# Mutating an antibody Fv against immunity protein Imm1

Target, immunity protein Imm1 from Pseudomonadota: MPHVIQMTLDDRLLDISAPGPWARALDLMQSTSRFELWVSVPDGPSMCMLRNGESAWLMYLREPGDSGFRSVGDTHRPGVEVFTLGNGQVDEYPRAWCIDLAQCLQALVDFRDRNGARPESITWCES

Starting Fv, numbered sequentially along each chain: VH: EVQLLESGGGLVQPGGSLRLSCAASGFTLKDYGMSWVRQAPGKGLEWVSTIYYVLDTVYDAESVKGRFTISRDNSKNTLYLQMNSLRAEDTAVYYCAKTVLIASSYGLLDIFEPWGQGTLVTVSS VL: QSALTQPRSVSGSPGQSVTISCTGTRSKGGNIDFDSWYQQHPGKAPKVIIYDDSNKPSGVPDRFSGSKSGNTASLTISGLQAEDEADYYCSAVDGTDQLFGGGTKVTVL

Predicted starting complex, target first:
């Protein structure tokens, strides 16, 4: 059976099964300044993008319950950024994990195009 | 202030071609979806074409597919509609609109705001 | 072919309420994704007044309200005023297509 890529924006499941919704979802991600986004293969890999303004970072899980991988940005950046999760929880993450929005969007494209494979354009660190 | 200004409309014979322009000011056109919507005289609104900006993905209404091409020149902050093989039923005021996306409980929505003032295209022998 | 059907016109006296229905049909079945309501005064470009279920952009009066259920969306103008005389269009998304209803002229008597 072909894999279906699921998308959840904050606590809302988005239907991206057709090509049109995918292009629109990417435009939405670029235009939305704060969110928690998940893309996933059911019972398979998933990827999270957290965004706050110009700061964003990625987490990749090989399967449910995986400890996963996180993006590596500029390791010289000190401090943390604040992110609001879909459930309203406020978390802090190192600025050193944050990467360009364009990289995050390309990673979303790569994840879908390769049926959940970990995007090779991102530098990852295992958690 | 965000503004859109259409130009390039006019009188053209059936089978002819015309290129419409939509100059954007107050925002960077390359960072948003953009659409063309038309309105025949005394009639309702009809969606024509939309370009989404992350992938440059284009969708056209069936009535214009293969004849009209939406595009943009980001260096001029300008949206275009190339109209070929024009027909009498293409006679309309053509609006460009900034296309804003939101997530809803039912899916993704495209909201057209703002609109330009429109440019009239008349296709007549 | 998916379509949105609206009444051609509705009318009311100042202070009354009017409701405009928008009924969708999909060529492939299922519910149509209702999007927004647009207002257009004569000679002017449309502007959005309701998006999604009942959300309003800044500056749209409280007397405008929206709802939707199944394949029907409704726009209600309560406390009708002379400036509400305009054409009103519902919109929807069907796959890759953007759809508009045929429009409803609101007349204030």
């Amino acid at each position: 059976m072909p894999h279906v890529i699921q998308m959840t924006l904050d606590d809302r499941l988005l239907d991206i099964s057709a090509p049109g919704p995918w292009a629109r979802a990417l435009d939405l991600m670029q235009s939305t300044s704060r969110f928690e986004l998940w893309v996933s293969v059911p019972d398979g890999p998933s990827m999270c993008m957290l965004r706050n303004g110009e700061s964003a970072w990625l987490m990749y899980l090989r399967e449910p319950g995986d400890s996963g991988f996180r993006s590596v940005g500029d390791t010289h950046r000190p401090g943390v950024e604040v992110f609001t999760l879909g459930n309203g929880q406020v978390d802090e993450y190192p600025r050193a994990w944050c990467i360009d929005l364009a990289q995050c969007l390309q990673a979303l494209v790569d994840f879908r195009d390769r049926n959940g494979a970990r995007p090779e354009s991102i530098t990852w660190c295992e958690s | 202030e965000v503004q859109l200004l259409e130009s390039g409309g006019g009188l053209v014979q059936p089978g002819g071609s015309l290129r419409l322009s939509c100059a954007a000011s107050g925002f960077t056109l390359k960072d948003y979806g953009m659409s063309w919507v038309r309105q025949a005289p005394g009639k309702g609104l009809e969606w024509v074409s939309t370009i989404y900006y992350v992938l440059d993905t284009v969708y056209d209404a069936e009535s214009v597919k293969g004849r009209f091409t939406i595009s943009r020149d980001n260096s001029k902050n300008t949206l275009y509609l190339q109209m070929n093989s024009l027909r009498a039923e293409d006679t309309a005021v053509y609006y460009c609109a900034k296309t804003v996306l939101i997530a809803s409980s039912y899916g993704l929505l495209d909201i057209f705001e703002p609109w330009g003032q429109g440019t009239l295209v008349t296709v007549s022998s | 072919q998916s379509a949105l059907t609206q009444p051609r016109s509705v009318s009311g006296s100042p202070g009354q309420s009017v409701t405009i229905s928008c009924t969708g049909t999909r060529s492939k079945g299922g519910n149509i994704d209702f999007d927004s309501w647009y207002q257009q005064h004569p000679g002017k470009a449309p502007k959005v007044i309701i998006y999604d279920d009942s959300n309003k952009p800044s500056g749209v009066p409280d007397r405008f309200s929206g709802s939707k259920s199944g394949n029907t969306a409704s726009l209600t103008i309560s406390g009708l005023q002379a400036e509400d005389e305009a054409d009103y269009y519902c919109s929807a998304v069907d796959g890759t297509d953007q759809l508009f209803g045929g429009g409803t002229k609101v007349t204030v008597l």

All structures and effects described here were predicted by computation, and none was checked at the bench.

## Variant 1

Three heavy-chain mutations came first: T to P at position 57, A to L at 103 and D to E at 110. T57 had rested on target A23, A103 had made a backbone hydrogen bond to target R12, and D110 a salt bridge with target R24.

The calculation disfavored the set, so the starting design remained the template. Both polar interactions gave way to simple packing, and P57 only grazed A23. Proline may also have distorted CDR-H2, since heavy-chain L55 and Y59 lost contacts.

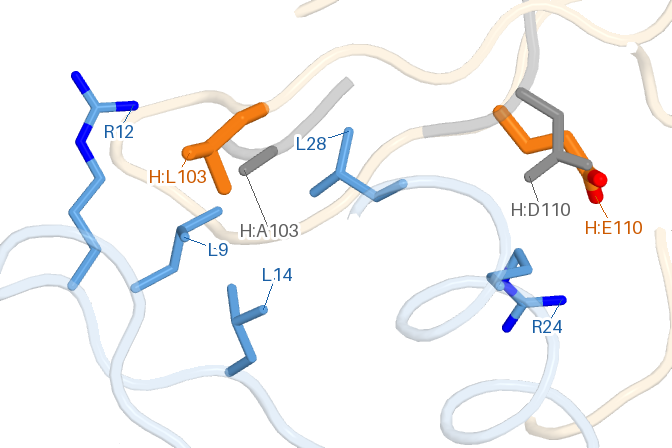
Heavy-chain A to L at 103 and D to E at 110, with old side chains gray, new ones orange, and target L9, R12, L14, R24 and L28 blue. Dashes in these pictures mark polar contacts in a single prediction; a bond that most other predictions lack is treated as absent in the text.

## Variant 2

Heavy-chain Y to A at position 53 was paired with light-chain G to D at 95. The tyrosine had lain against target D27 and Q30 and hydrogen-bonded to D27 and S31; the glycine had no stable contact.

A large predicted gain made this the template. A53 kept the backbone bond to D27, D95 brushed target R24, and the backbones of heavy-chain D31 and S104 bonded to target Q30 and R12, respectively. Removing the ring may have let the loops seat better, although the aspartate could also have contributed.

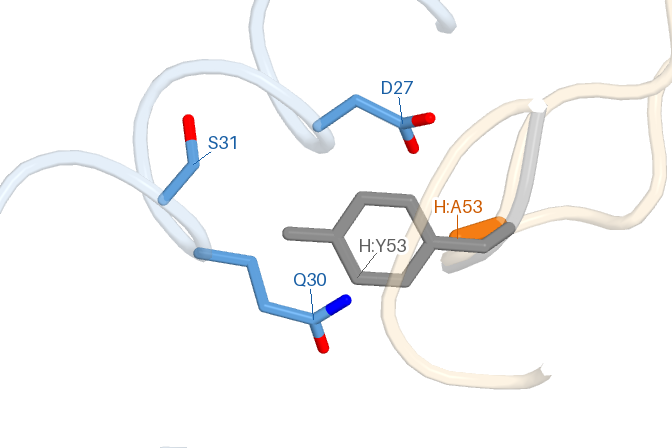
Heavy-chain Y to A at 53, with target D27, Q30 and S31.

## Variant 3

The heavy chain received L to Q at position 55 and L to A at 109. L55 had packed against target A23 and L26, while L109 only skimmed target R24.

Predicted affinity was essentially unchanged, and the template was kept. Q55 held L26 but lost A23, and A109 stayed marginal. Glutamine's methylenes probably replaced enough of the leucine surface.

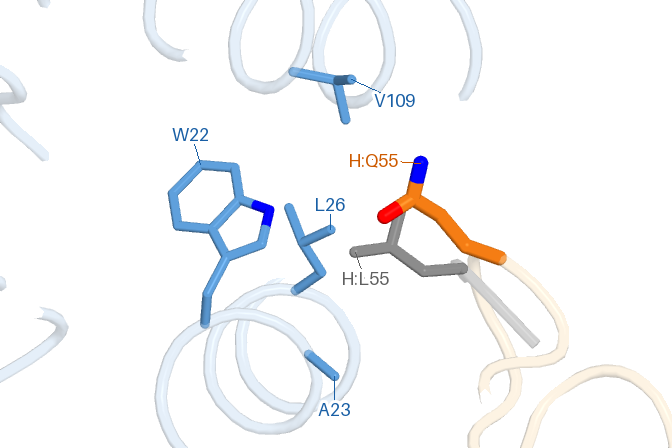
Heavy-chain L to Q at 55, with target W22, A23, L26 and V109.

## Variant 4

This variant combined heavy-chain V to I at position 54, Y to F at 59 and S to R at 104. V54 had packed against target L26, Q30 and L105, while Y59 and S104 had hydrogen-bonded to target G20 and R12, respectively.

The combination was expected to reduce affinity and was dropped. I54 no longer met L105, F59 lacked the hydroxyl that had reached the G20 backbone, and R104 lost the R12 bond while bringing like charges together. Any of these could account for the result.

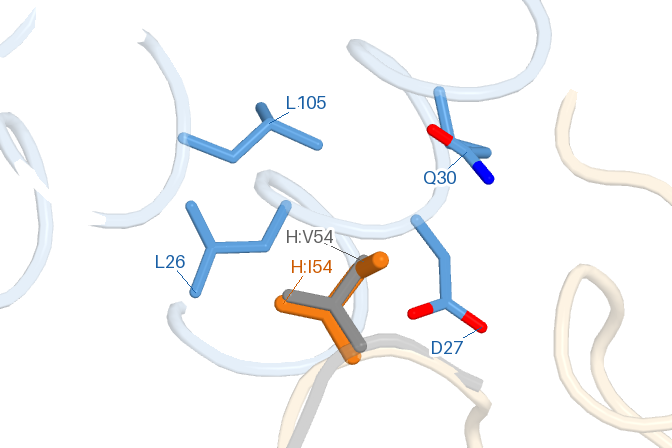
Heavy-chain V to I at 54, with target L26, D27, Q30 and L105.

## Variant 5

In heavy-chain CDR-H3, L to I at position 101 accompanied Y to N at 106. L101 had touched target R24, D27 and L28; Y106 had no lasting partner.

The calculation favored the pair, which became the template. I101 retained R24 and L28, and N106 stayed free. Heavy-chain Y52, A103 and L108 gained packing while L55, T57 and Y59 lost some, an exchange that does not clearly explain the improvement.

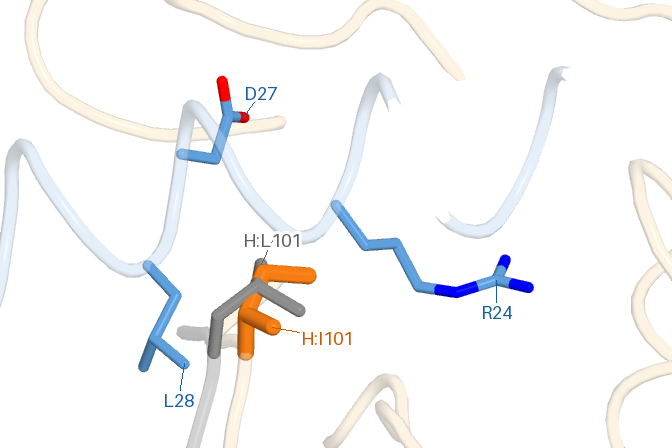
Heavy-chain L to I at 101, with target R24, D27 and L28.

## Variant 6

Next came heavy-chain Y to E at position 52 and S to K at 104. Y52 had covered target A23, R24 and D27 and hydrogen-bonded to R24. S104 had bonded to target R12 through its backbone.

The predicted loss was large, and the template stood. K104 preserved its bond, but E52 scarcely reached the helix, and light-chain D95 lost its bond to R24. Replacing a broad aromatic surface with a negative charge near D27 was the likelier cause.

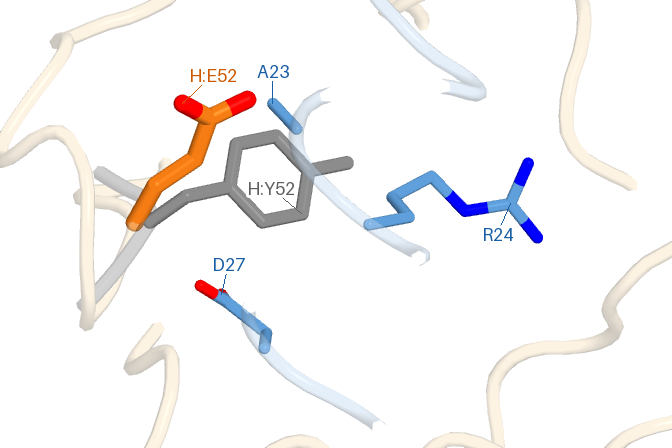
Heavy-chain Y to E at 52, with target A23, R24 and D27.

## Variant 7

Heavy-chain A to T at position 103 and L to S at 109 were joined by light-chain T to V at 96. A103 had leaned on target R12, L109 had no steady contact, and T96 had grazed target P19 and G20.

The calculation was indifferent, leaving the template in place. T103 added a hydrogen bond to R12, while S109 and V96 remained peripheral. An exposed hydrogen bond may barely repay the cost of displacing water.

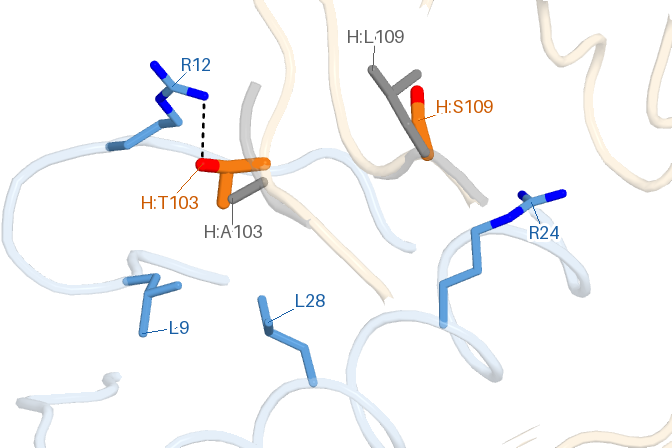
Heavy-chain A to T at 103 and L to S at 109, with target L9, R12, R24 and L28.

## Variant 8

The heavy-chain mutations were D to G at position 56, A to L at 103 and L to V at 108. D56 had no stable contact and A103 had touched target R12. L108 had packed against target L14, R24 and A25, with a backbone bond to R24.

These were expected to enhance affinity and entered the template. L103 and V108 both reached target L28, with V108 giving up A25, and heavy-chain L55 gained target A23 and V109. The added hydrophobic packing apparently outweighed the loss of the salt bridge from heavy-chain D110. L103 had also appeared in variant 1, a reminder that a group's outcome need not describe each member.

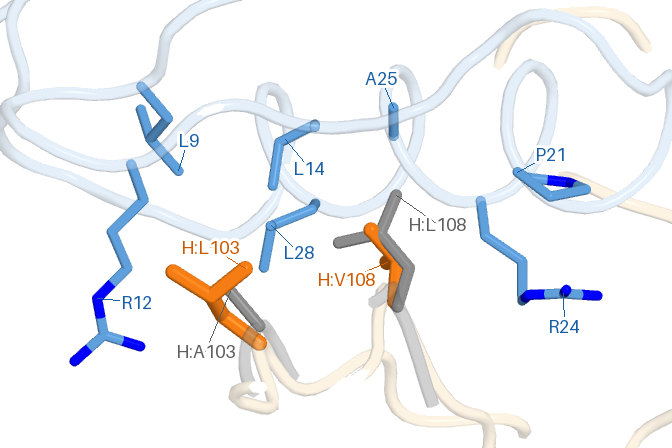
Heavy-chain L to V at 108 and A to L at 103, with target residues including R12, L14, R24 and L28.

## Variant 9

Heavy-chain L to P at position 55 came with D to F at 110. L55 had occupied the patch formed by target A23, L26 and V109, and D110 had rested against target R24.

The calculation strongly disfavored this variant, and it was discarded. F110 still met R24, but P55 left the patch, and heavy-chain D31, Y52 and V54 all lost interactions. Proline's constrained backbone plausibly shifted the seating of CDR-H2.

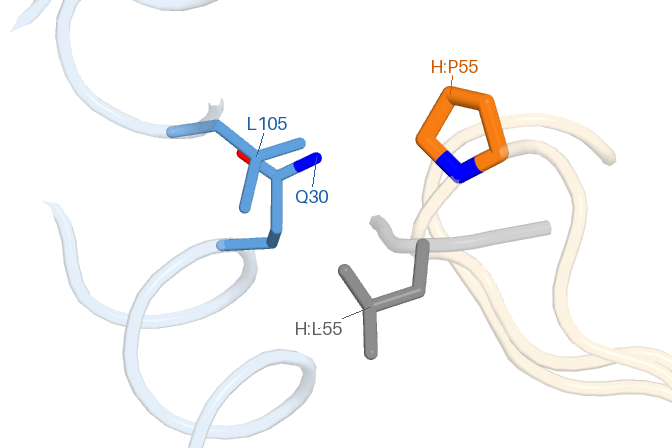
Heavy-chain L to P at 55, with the old binder laid onto the new pose beside target Q30 and L105.

## Variant 10

Here the heavy chain took G to N at position 33 and L to K at 55. G33 had just reached target D27, while L55 had contacted target A23, L26 and V109.

Affinity was expected to fall sharply, so neither was kept. N33 hydrogen-bonded to D27, and K55 lost only A23. Those contacts hardly explain so large an effect; a charge on a nonpolar patch, or crowding where glycine had been, might.

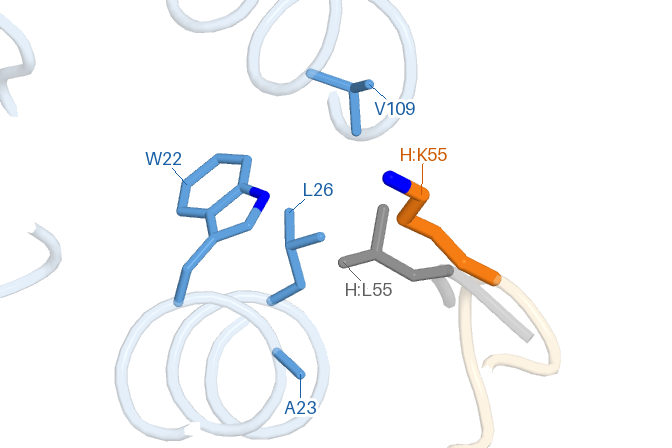
Heavy-chain L to K at 55, with target W22, A23, L26 and V109.

## Variant 11

The heavy-chain changes were I to F at position 101, V to L at 108 and L to W at 109. I101 had lain on target R24, D27 and L28, and V108 on target L14, R24 and L28. L109 had brushed R24.

The result was a predicted loss, and the template stayed. F101 kept the same partners, L108 gained target A25 but lost L14 and the backbone bond to R24, and W109 found no steady contact. Leucine had made that bond in earlier templates, so the combined bulk may have been responsible.

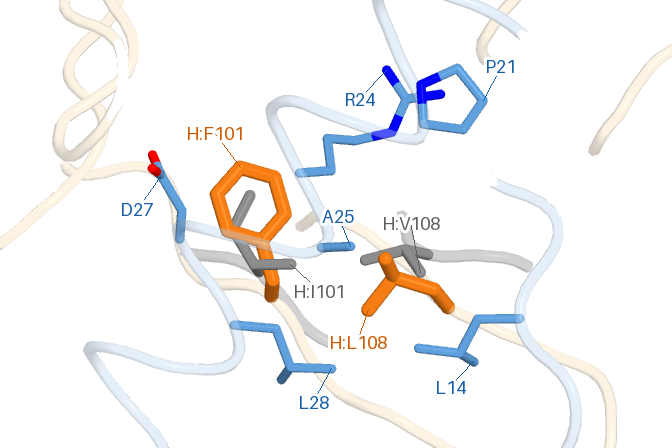
Heavy-chain V to L at 108 and I to F at 101, with target residues including L14, R24, A25 and L28.

## Variant 12

Heavy-chain Y to W at position 52 and V to W at 108 were combined with light-chain T to E at 96. Y52 and V108 had both packed against and hydrogen-bonded to target R24, and T96 had touched target P19.

This set was disfavored by the calculation and set aside. Both tryptophans packed broadly but lost the R24 bonds, and E96 moved to target G20. Heavy-chain D110 regained its salt bridge, which apparently could not make up for the disturbed fit around R24.

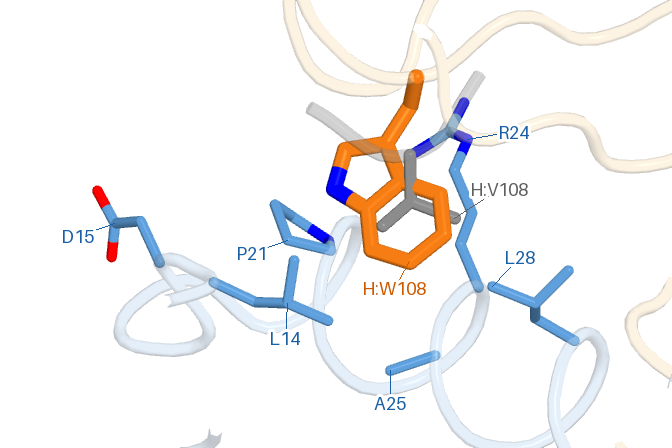
Heavy-chain V to W at 108, with target residues including L14, R24, A25 and L28.

## Variant 13

Heavy-chain Y to N at position 32 was tested with light-chain T to V at 96. Y32 had skirted target Q30 and S31, and T96 had sat against target P19.

No appreciable change was predicted, and the template was retained. N32 remained marginal and V96 kept P19, suggesting that this contact did not need threonine's hydroxyl.

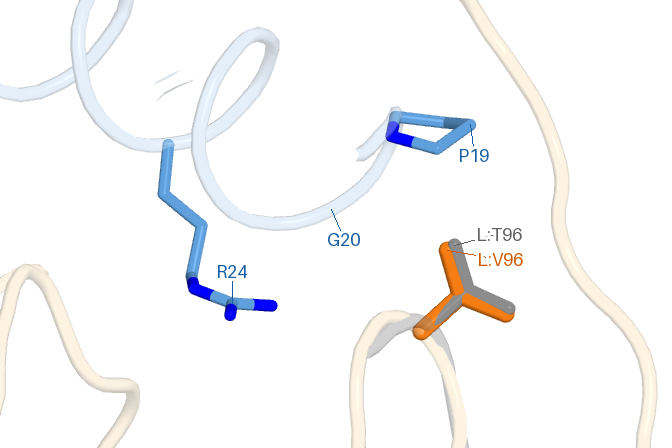
Light-chain T to V at 96, with target P19, G20 and R24.

## Variant 14

Heavy-chain L to Y at position 55 accompanied light-chain Q to E at 98. L55 had covered target A23, L26 and V109, whereas Q98 had only glanced off target R24.

The pair was expected to reduce affinity and was not adopted. Y55 kept V109 and hydrogen-bonded to target Q106 but abandoned A23 and L26. E98 made no stable contact, and heavy-chain Y52 lost its R24 bond. The ring was perhaps too long for the patch.

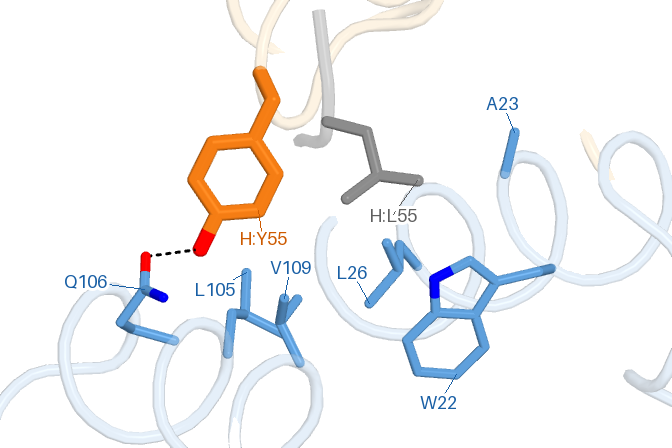
Heavy-chain L to Y at 55, with target residues including A23, L26, Q106 and V109.

## The best design and what the predictions favor

Variant 8, which also carried the mutations of variants 2 and 5, was best overall, with a confidently modelled interface and a large predicted gain over the start.

Final Fv: VH: EVQLLESGGGLVQPGGSLRLSCAASGFTLKDYGMSWVRQAPGKGLEWVSTIYAVLGTVYDAESVKGRFTISRDNSKNTLYLQMNSLRAEDTAVYYCAKTVIILSSNGVLDIFEPWGQGTLVTVSS VL: QSALTQPRSVSGSPGQSVTISCTGTRSKGGNIDFDSWYQQHPGKAPKVIIYDDSNKPSGVPDRFSGSKSGNTASLTISGLQAEDEADYYCSAVDDTDQLFGGGTKVTVL

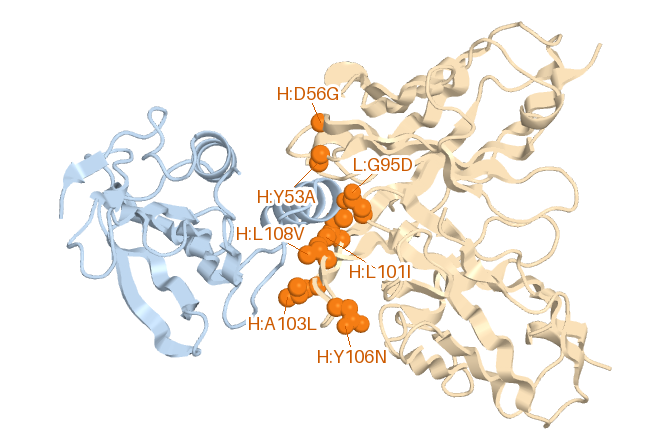
The final complex, with the target pale blue, the binder pale orange and side chains that differ from the start as orange spheres.

The predictions favored a close fit along the target helix bearing R24 and D27. Heavy-chain Y52 and the backbones of heavy-chain V108 and light-chain D95 hydrogen-bonded to R24, while the backbones of heavy-chain A53 and V54 held D27. In the heavy chain, the preferred pattern was tyrosine at 52, a small residue at 53 and moderately sized aliphatic side chains on either flank: V54 and L55 around target L26, and I101, L103 and V108 around target L28. Because mutations always came in groups, these individual preferences remain inferences.

Heavy-chain 32 and 109 tolerated smaller residues, heavy-chain 55 glutamine, and light-chain 96 valine. The calculation disfavored heavy chains with a charge at 52 or 55, proline in CDR-H2, or larger aromatic side chains at 52, 55, 101 or 108. A new hydrogen bond or salt bridge was no guarantee of a predicted gain, particularly when existing packing or bonds to target R24 were given up.